Designing a minibinder against a DUF2493 domain-containing protein from Eubacteriales

Target sequence: MKAAIIGSRGIRAVDFSRYLPNGICQIITGGAKGVDTLVEQYARKMGIPVQLFLPDYARYGHRAPLVRDRQMVDACDVVIAFWDGISRGTAYTVNYAKQIGKPIYLFHTANLR

Starting binder: QLRFRAEALLARFRYPDLRVEVEPFKDDSRVVVVFYYRTADTADDRRWNKFILELLDRLGDDVAIRFVNVDQ

Structure prediction before any mutation:
């Protein structure tokens, strides 16, 4: 499975071995600070290939991070979302995944270990 | 029990057609609560966001939450 990792920017530490489902063969990330950077470090440690989706501000302007997140969801087999209950961008992306029928794992950021 | 708590939240948020199952999650003692849904039954994004926030608060920290679409 290809897993798209999305999450709120406030995340500082995650033991991904506790939260990622079994059978992940590729990690898809957006290259931002926070969970994106943390999961890239985890993937490197575990030998899991990473596919990076960067925002295209030249094409999409202010919408570029949102378009990038949709592209990540389109490319994945499963979405893994770490949500603080506040981030509107994370909520929007989870709703997009729901609308197109991608499997979703949802975790609250408040009690990550 | 966890299934009954999840079913109560479905009723409270008026999702009577969503089905819930409780399954083992990975190799540890945690479980995943799996919600099977059809896209048409979850079309109100505002209600859905409130529902998933309440799931995160009420089901506890040792519980994973999964959503699986069952459209044809």
């Amino acid at each position: 499975m290809k897993a798209a990792i999305i999450g709120s920017r406030g995340i500082r530490a995650v033991d991904f071995s506790r939260y990622l489902p079994n059978g992940i063969c590729q990690i898809i990330t957006g290259g931002a600070k926070g969970v994106d950077t943390l999961v890239e470090q985890y993937a490197r440690k575990m030998g899991i290939p990473v596919q990076l989706f960067l925002p295209d501000y030249a094409r999409y302007g202010h919408r570029a991070p949102l378009v990038r997140d949709r592209q990540m969801v389109d490319a994945c087999d499963v979405v893994i979302a770490f949500w603080d209950g506040i981030s509107r961008g994370t909520a929007y992306t989870v709703n997009y995944a729901k609308q197109i029928g991608k499997p979703i794992y949802l975790f609250h950021t408040a009690n990550l270990r | 029990q966890l299934r009954f708590r999840a079913e109560a939240l479905l009723a409270r948020f008026r999702y009577p057609d969503l089905r819930v199952e409780v399954e083992p999650f990975k190799d540890d003692s945690r479980v995943v609560v799996v919600f099977y849904y059809r896209t048409a039954d979850t079309a109100d994004d505002r209600r859905w966001n409130k529902f998933i926030l309440e799931l995160l608060d009420r089901l506890g920290d040792d519980v994973a939450i999964r959503f699986v679409n069952v459209d044809q």

All structures here are computed, as is every verdict on whether binding improves, weakens or holds; nothing was measured.

1. Binder Ile52, in helix 3, rests against the target's Trp83 and Leu106. What does Ile52Arg do? It brings a large predicted loss, and the starting design remains the baseline. Arginine only grazes those residues, and binder Asn49 loses its hydrogen bond to target Asn95. A long, charged side chain probably suits this hydrophobic patch poorly.

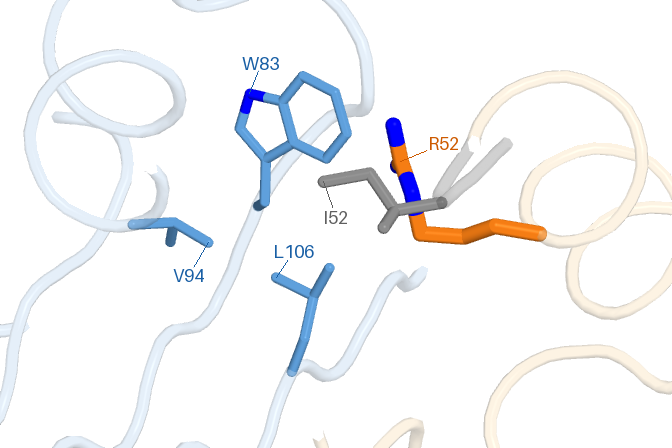
Ile52Arg near target Trp83, Val94 and Leu106, with the old side chain gray, the new one orange and target residues blue. Here and below, any dashes link polar atoms that lie close in one sampled model; some don't hold up in repeat predictions, and the text doesn't count them.

2. In the same helix, binder Leu56 touches target Trp83, Leu106, Phe107 and His108. How does Leu56Phe fare? The result is a predicted gain, and this variant becomes the baseline. Phenylalanine keeps the same partners, while binder Thr42 adds a hydrogen bond to target Lys98. The larger ring may cover this largely aromatic surface more fully.

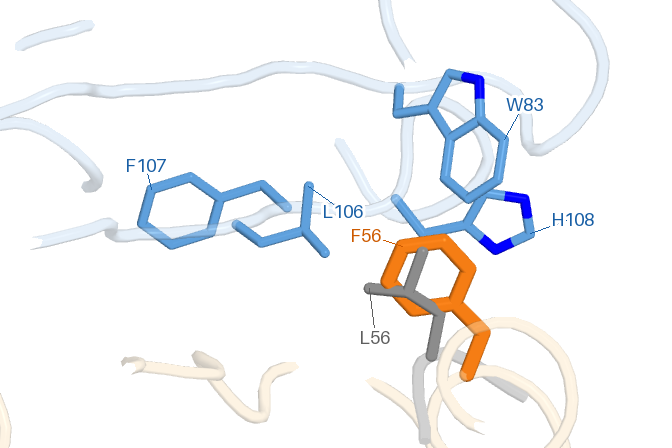
Leu56Phe with target Trp83, Leu106, Phe107 and His108.

3. With Phe56 in place, binder Ile52 still lies against target Trp83 and Leu106. What does Ile52Arg do in this setting? It gives a predicted loss and is dropped. Arginine reaches Leu106 but gives up Trp83, again suggesting that the patch prefers a nonpolar partner.

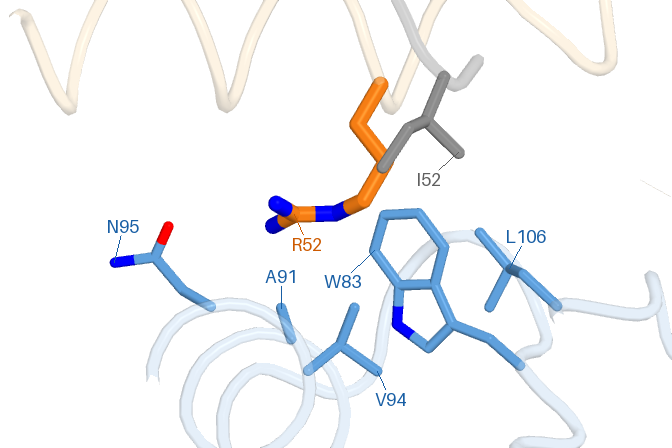
Ile52Arg with target Trp83, Ala91, Val94, Asn95 and Leu106.

4. Binder Lys26, in a loop, hydrogen-bonds to target Asn22 and the backbone of Ser17 and Leu20, and leans on Arg18 and Leu20. What follows from Lys26Pro? A large loss is predicted, so lysine stays. Proline merely brushes Asn22. It lacks lysine's reach and hydrogen-bond donors, which likely leaves this stretch of the target unanchored.

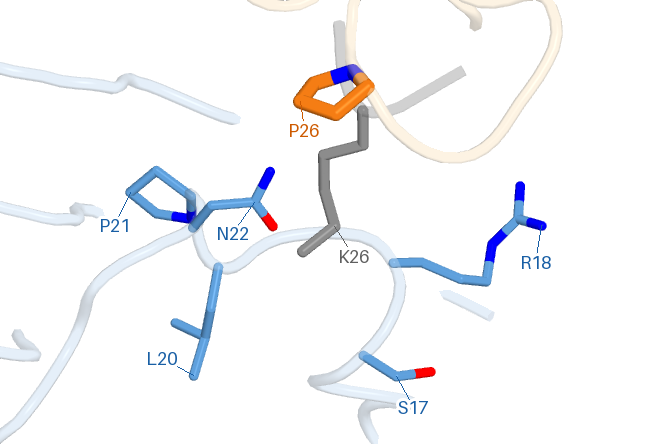
Lys26Pro beside target Ser17, Arg18, Leu20, Pro21 and Asn22.

5. Binder Asn49, in helix 3, forms a hydrogen bond with target Asn95. How does Asn49Tyr compare? The variant suffers a large predicted loss and is set aside. Tyrosine meets target Trp83 instead of bonding to Asn95, and binder Lys26 and Thr39 lose contacts elsewhere. The bulky ring may unsettle a fit that the small amide allows.

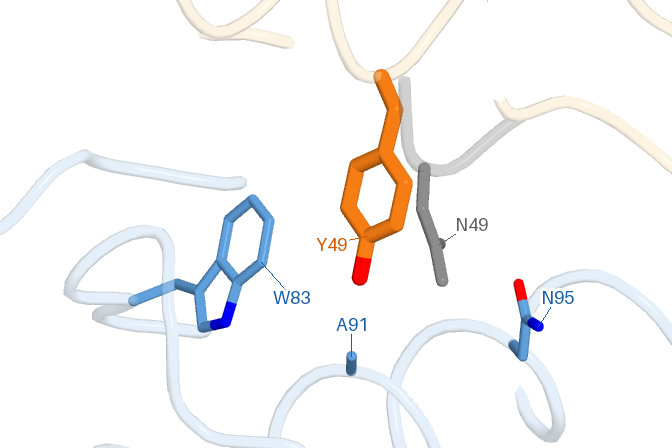
Asn49Tyr with target Trp83, Ala91 and Asn95.

6. On binder strand 3, Arg66 lies against target Tyr105. What is the effect of Arg66Gln? Predicted binding is essentially unchanged, and the baseline keeps arginine. Glutamine preserves the contact and adds a hydrogen bond to Tyr105. The positive charge appears dispensable, and the extra bond may simply replace one to water.

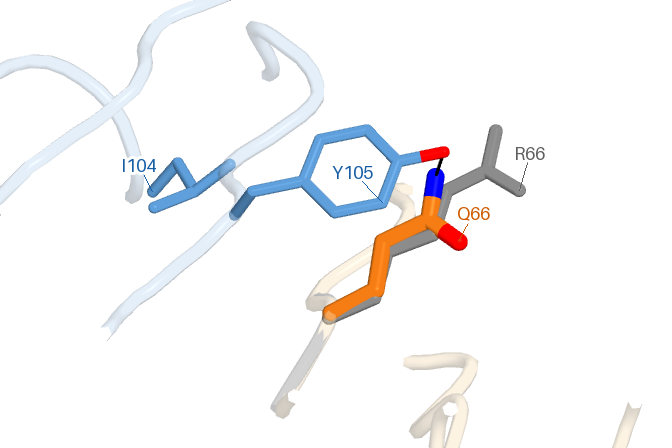
Arg66Gln beside target Ile104 and Tyr105.

7. Binder Thr42, in helix 2, sits against target Lys98 and hydrogen-bonds to it through both backbone and side chain. What does Thr42Asp bring? The substitution causes a large predicted loss and is not kept. Despite its complementary charge, aspartate makes no lasting contact with the target. Holding Lys98 here seems to depend on threonine's shape and hydroxyl placement.

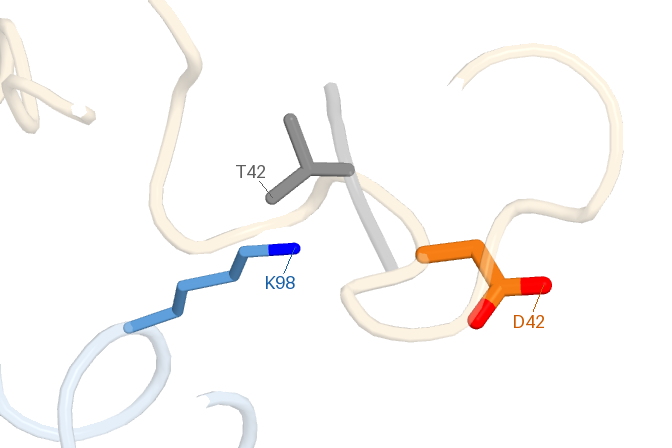
Thr42Asp with target Lys98.

8. Binder Tyr37, on strand 2, touches target Lys98 and hydrogen-bonds to its backbone. How does Tyr37Trp turn out? It is discarded after a large predicted loss. Tryptophan still touches Lys98, but the backbone bond disappears, as does the side-chain bond from binder Thr42 to that lysine. The missing hydroxyl probably matters, and the wider ring may disturb its neighbors.

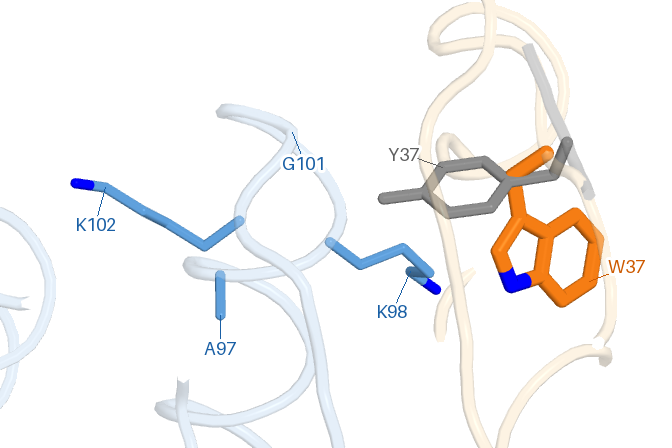
Tyr37Trp with target Ala97, Lys98, Gly101 and Lys102.

9. Binder Lys26 bonds to target Asn22 and the backbone of Ser17 and Leu20. What happens with Lys26Tyr? The predicted loss is large, and the baseline stands. Tyrosine settles against target Pro21 and makes none of those hydrogen bonds. A rigid ring apparently cannot replace a flexible chain whose amino tip reaches several acceptors.

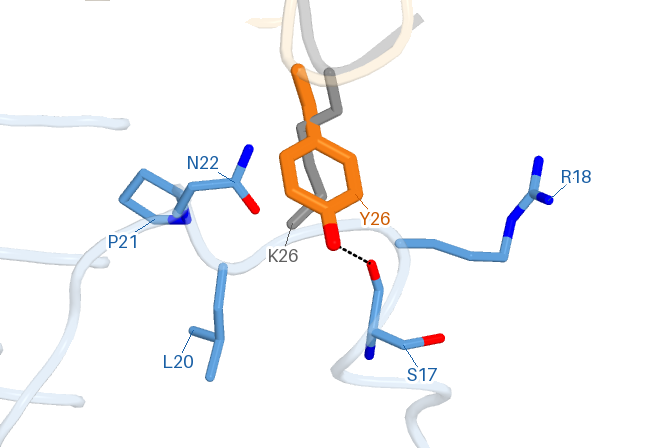
Lys26Tyr beside target Ser17, Arg18, Leu20, Pro21 and Asn22.

10. Binder Tyr37 contacts target Lys98 and bonds to its backbone. Where does Tyr37Pro leave the design? It ends with a predicted loss, so tyrosine is retained. Proline has no stable contact with the target, and the binder loop around Lys26 changes its contacts. Both replacements forfeit the bond to Lys98, a plausible shared cause, though the contacts do not explain why tryptophan costs more.

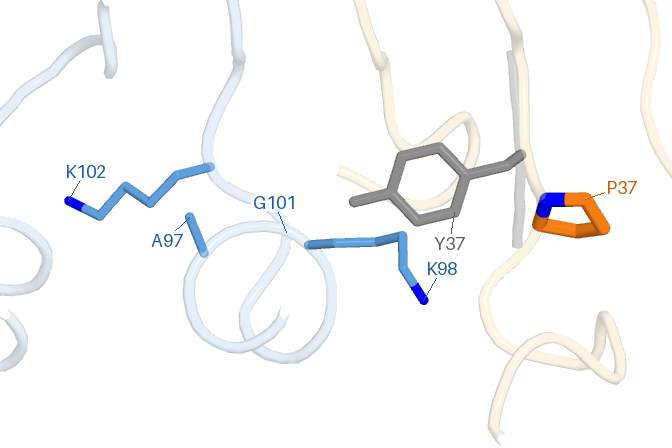
Tyr37Pro with target Ala97, Lys98, Gly101 and Lys102.

11. Binder Ile52 sits on target Trp83 and Leu106. What comes of Ile52Val? The prediction holds about level, and isoleucine stays. The shorter valine keeps Trp83 but lets go of Leu106. Taken with the arginine variants, this suggests that a nonpolar contact with Trp83 matters more than exact size.

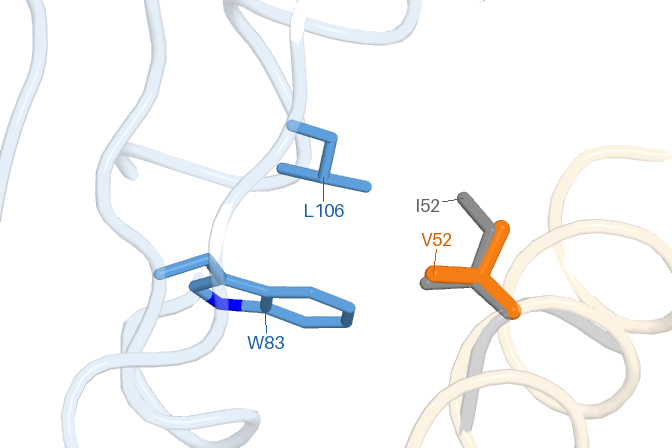
Ile52Val with target Trp83 and Leu106.

12. Binder Lys26 spans target Ser17, Arg18, Leu20 and Asn22, hydrogen-bonding to all but Arg18. How does Lys26Val perform? It shows a predicted loss and is not carried forward. Valine only skims those residues. The cost is smaller than with proline or tyrosine, but all three lack lysine's hydrogen bonds, the likeliest common explanation.

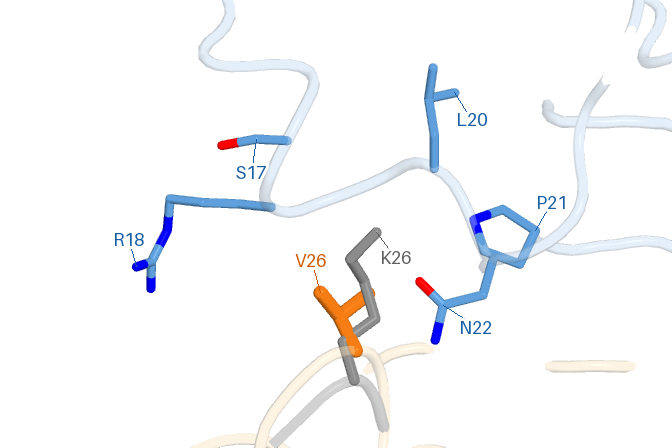
Lys26Val beside target Ser17, Arg18, Leu20, Pro21 and Asn22.

13. Binder Arg66 rests on target Tyr105 from strand 3. What does Arg66Leu change? A predicted gain makes this variant the baseline, now carrying Phe56 and Leu66. Leucine contacts target Ile104 as well as Tyr105. Since glutamine also removed the charge without benefit, the gain probably comes from better hydrophobic coverage of the target strand.

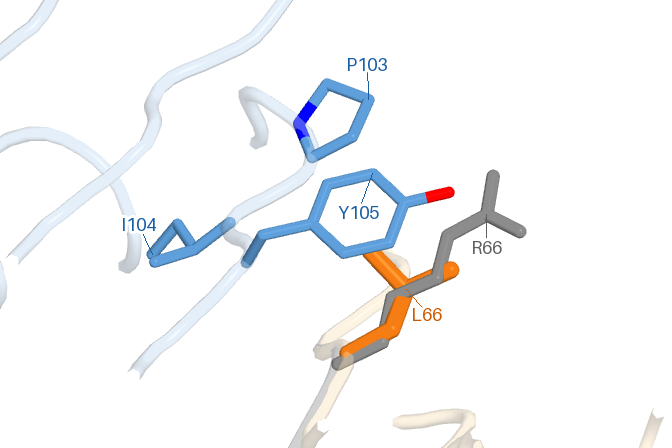
Arg66Leu beside target Pro103, Ile104 and Tyr105.

14. Binder Ile65, also on strand 3, shares a backbone hydrogen bond with target Leu106. What results from Ile65Leu? There is no appreciable predicted change, and the baseline is kept. Leucine makes the same bond. Strand pairing uses main-chain atoms, which presumably lets a similar side chain serve equally well.

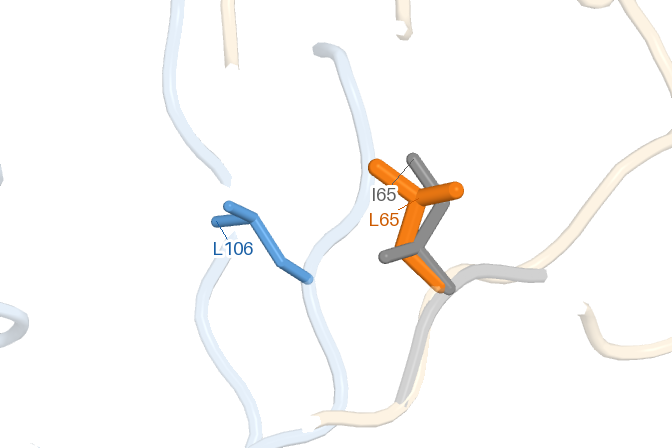
Ile65Leu with target Leu106.

15. Binder Asp62, in a loop, forms a salt bridge with target Arg18 in the baseline. How does Asp62Glu affect the design? Predicted binding stays much the same, and aspartate remains. Glutamate finds no persistent partner on the target, so the salt bridge seems to contribute little.

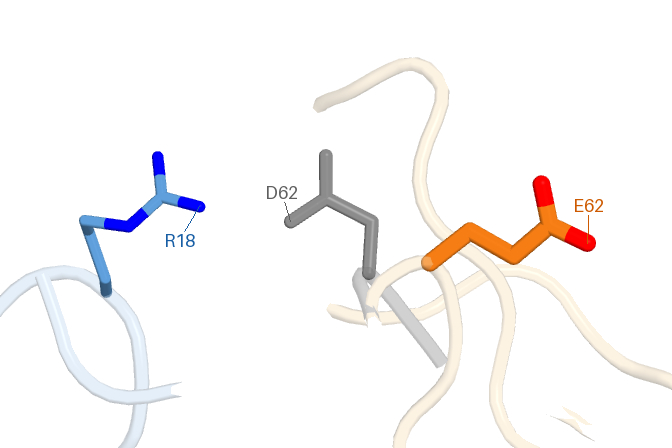
Asp62Glu with target Arg18.

16. In the same loop, binder Asp61 touches target Asn111. What does Asp61Met do? The variant is predicted to bind about as well and is not adopted. Methionine lies against target His108 and hydrogen-bonds to Asn111 through its backbone, while binder Phe56 loses target Trp83 and binder Phe67 loses target Leu106. These shifts may offset one another.

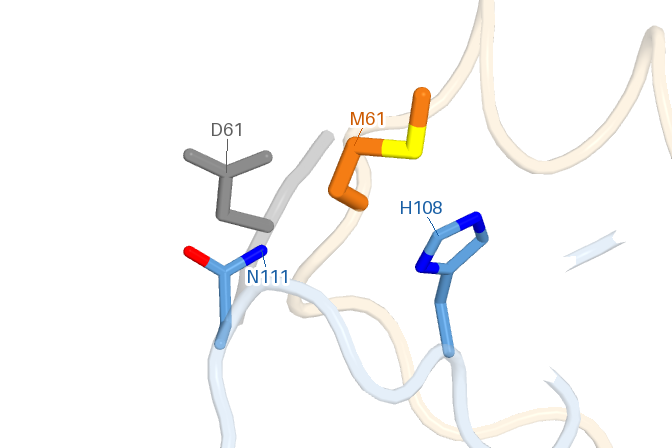
Asp61Met with target His108 and Asn111, the old binder overlaid on the new pose.

The best design overall carries Leu56Phe and Arg66Leu. It shows a predicted gain over the start, and its interface is modelled with confidence.

Final binder: QLRFRAEALLARFRYPDLRVEVEPFKDDSRVVVVFYYRTADTADDRRWNKFILELFDRLGDDVAILFVNVDQ

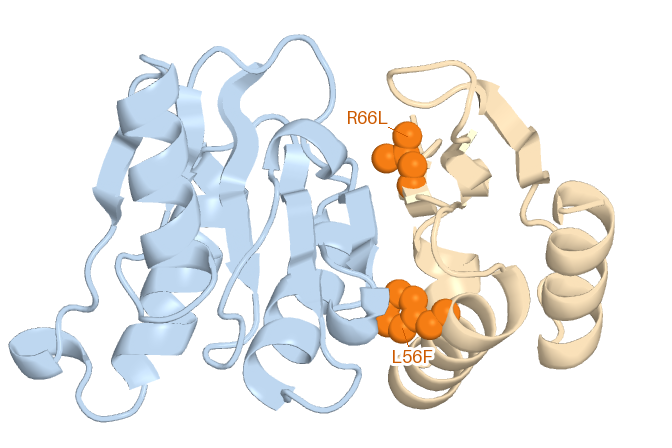
The whole final complex, with the target pale blue, the binder pale orange and the side chains that differ from the start as orange spheres.

The predictions favor a binder that pairs a strand with the target's Ile104 to Leu106 segment and covers the surrounding surface with nonpolar side chains. Binder residues 65 and 67 supply the backbone pairing. Leucine at binder position 66 suits target Ile104 and Tyr105, while phenylalanine at 56 and isoleucine or valine at 52 suit the patch around target Trp83.

They also favor specific polar anchors: binder Lys26 for the target's Ser17 to Asn22 stretch, binder Tyr37 and Thr42 for target Lys98, and binder Asn49 for target Asn95. Every tested replacement of these anchors brings a predicted loss, even when it offers a larger ring or an opposite charge. Those substitutions are best avoided, as is arginine at binder position 52. Binder positions 61, 62 and 65 tolerate the changes tried, with no predicted benefit.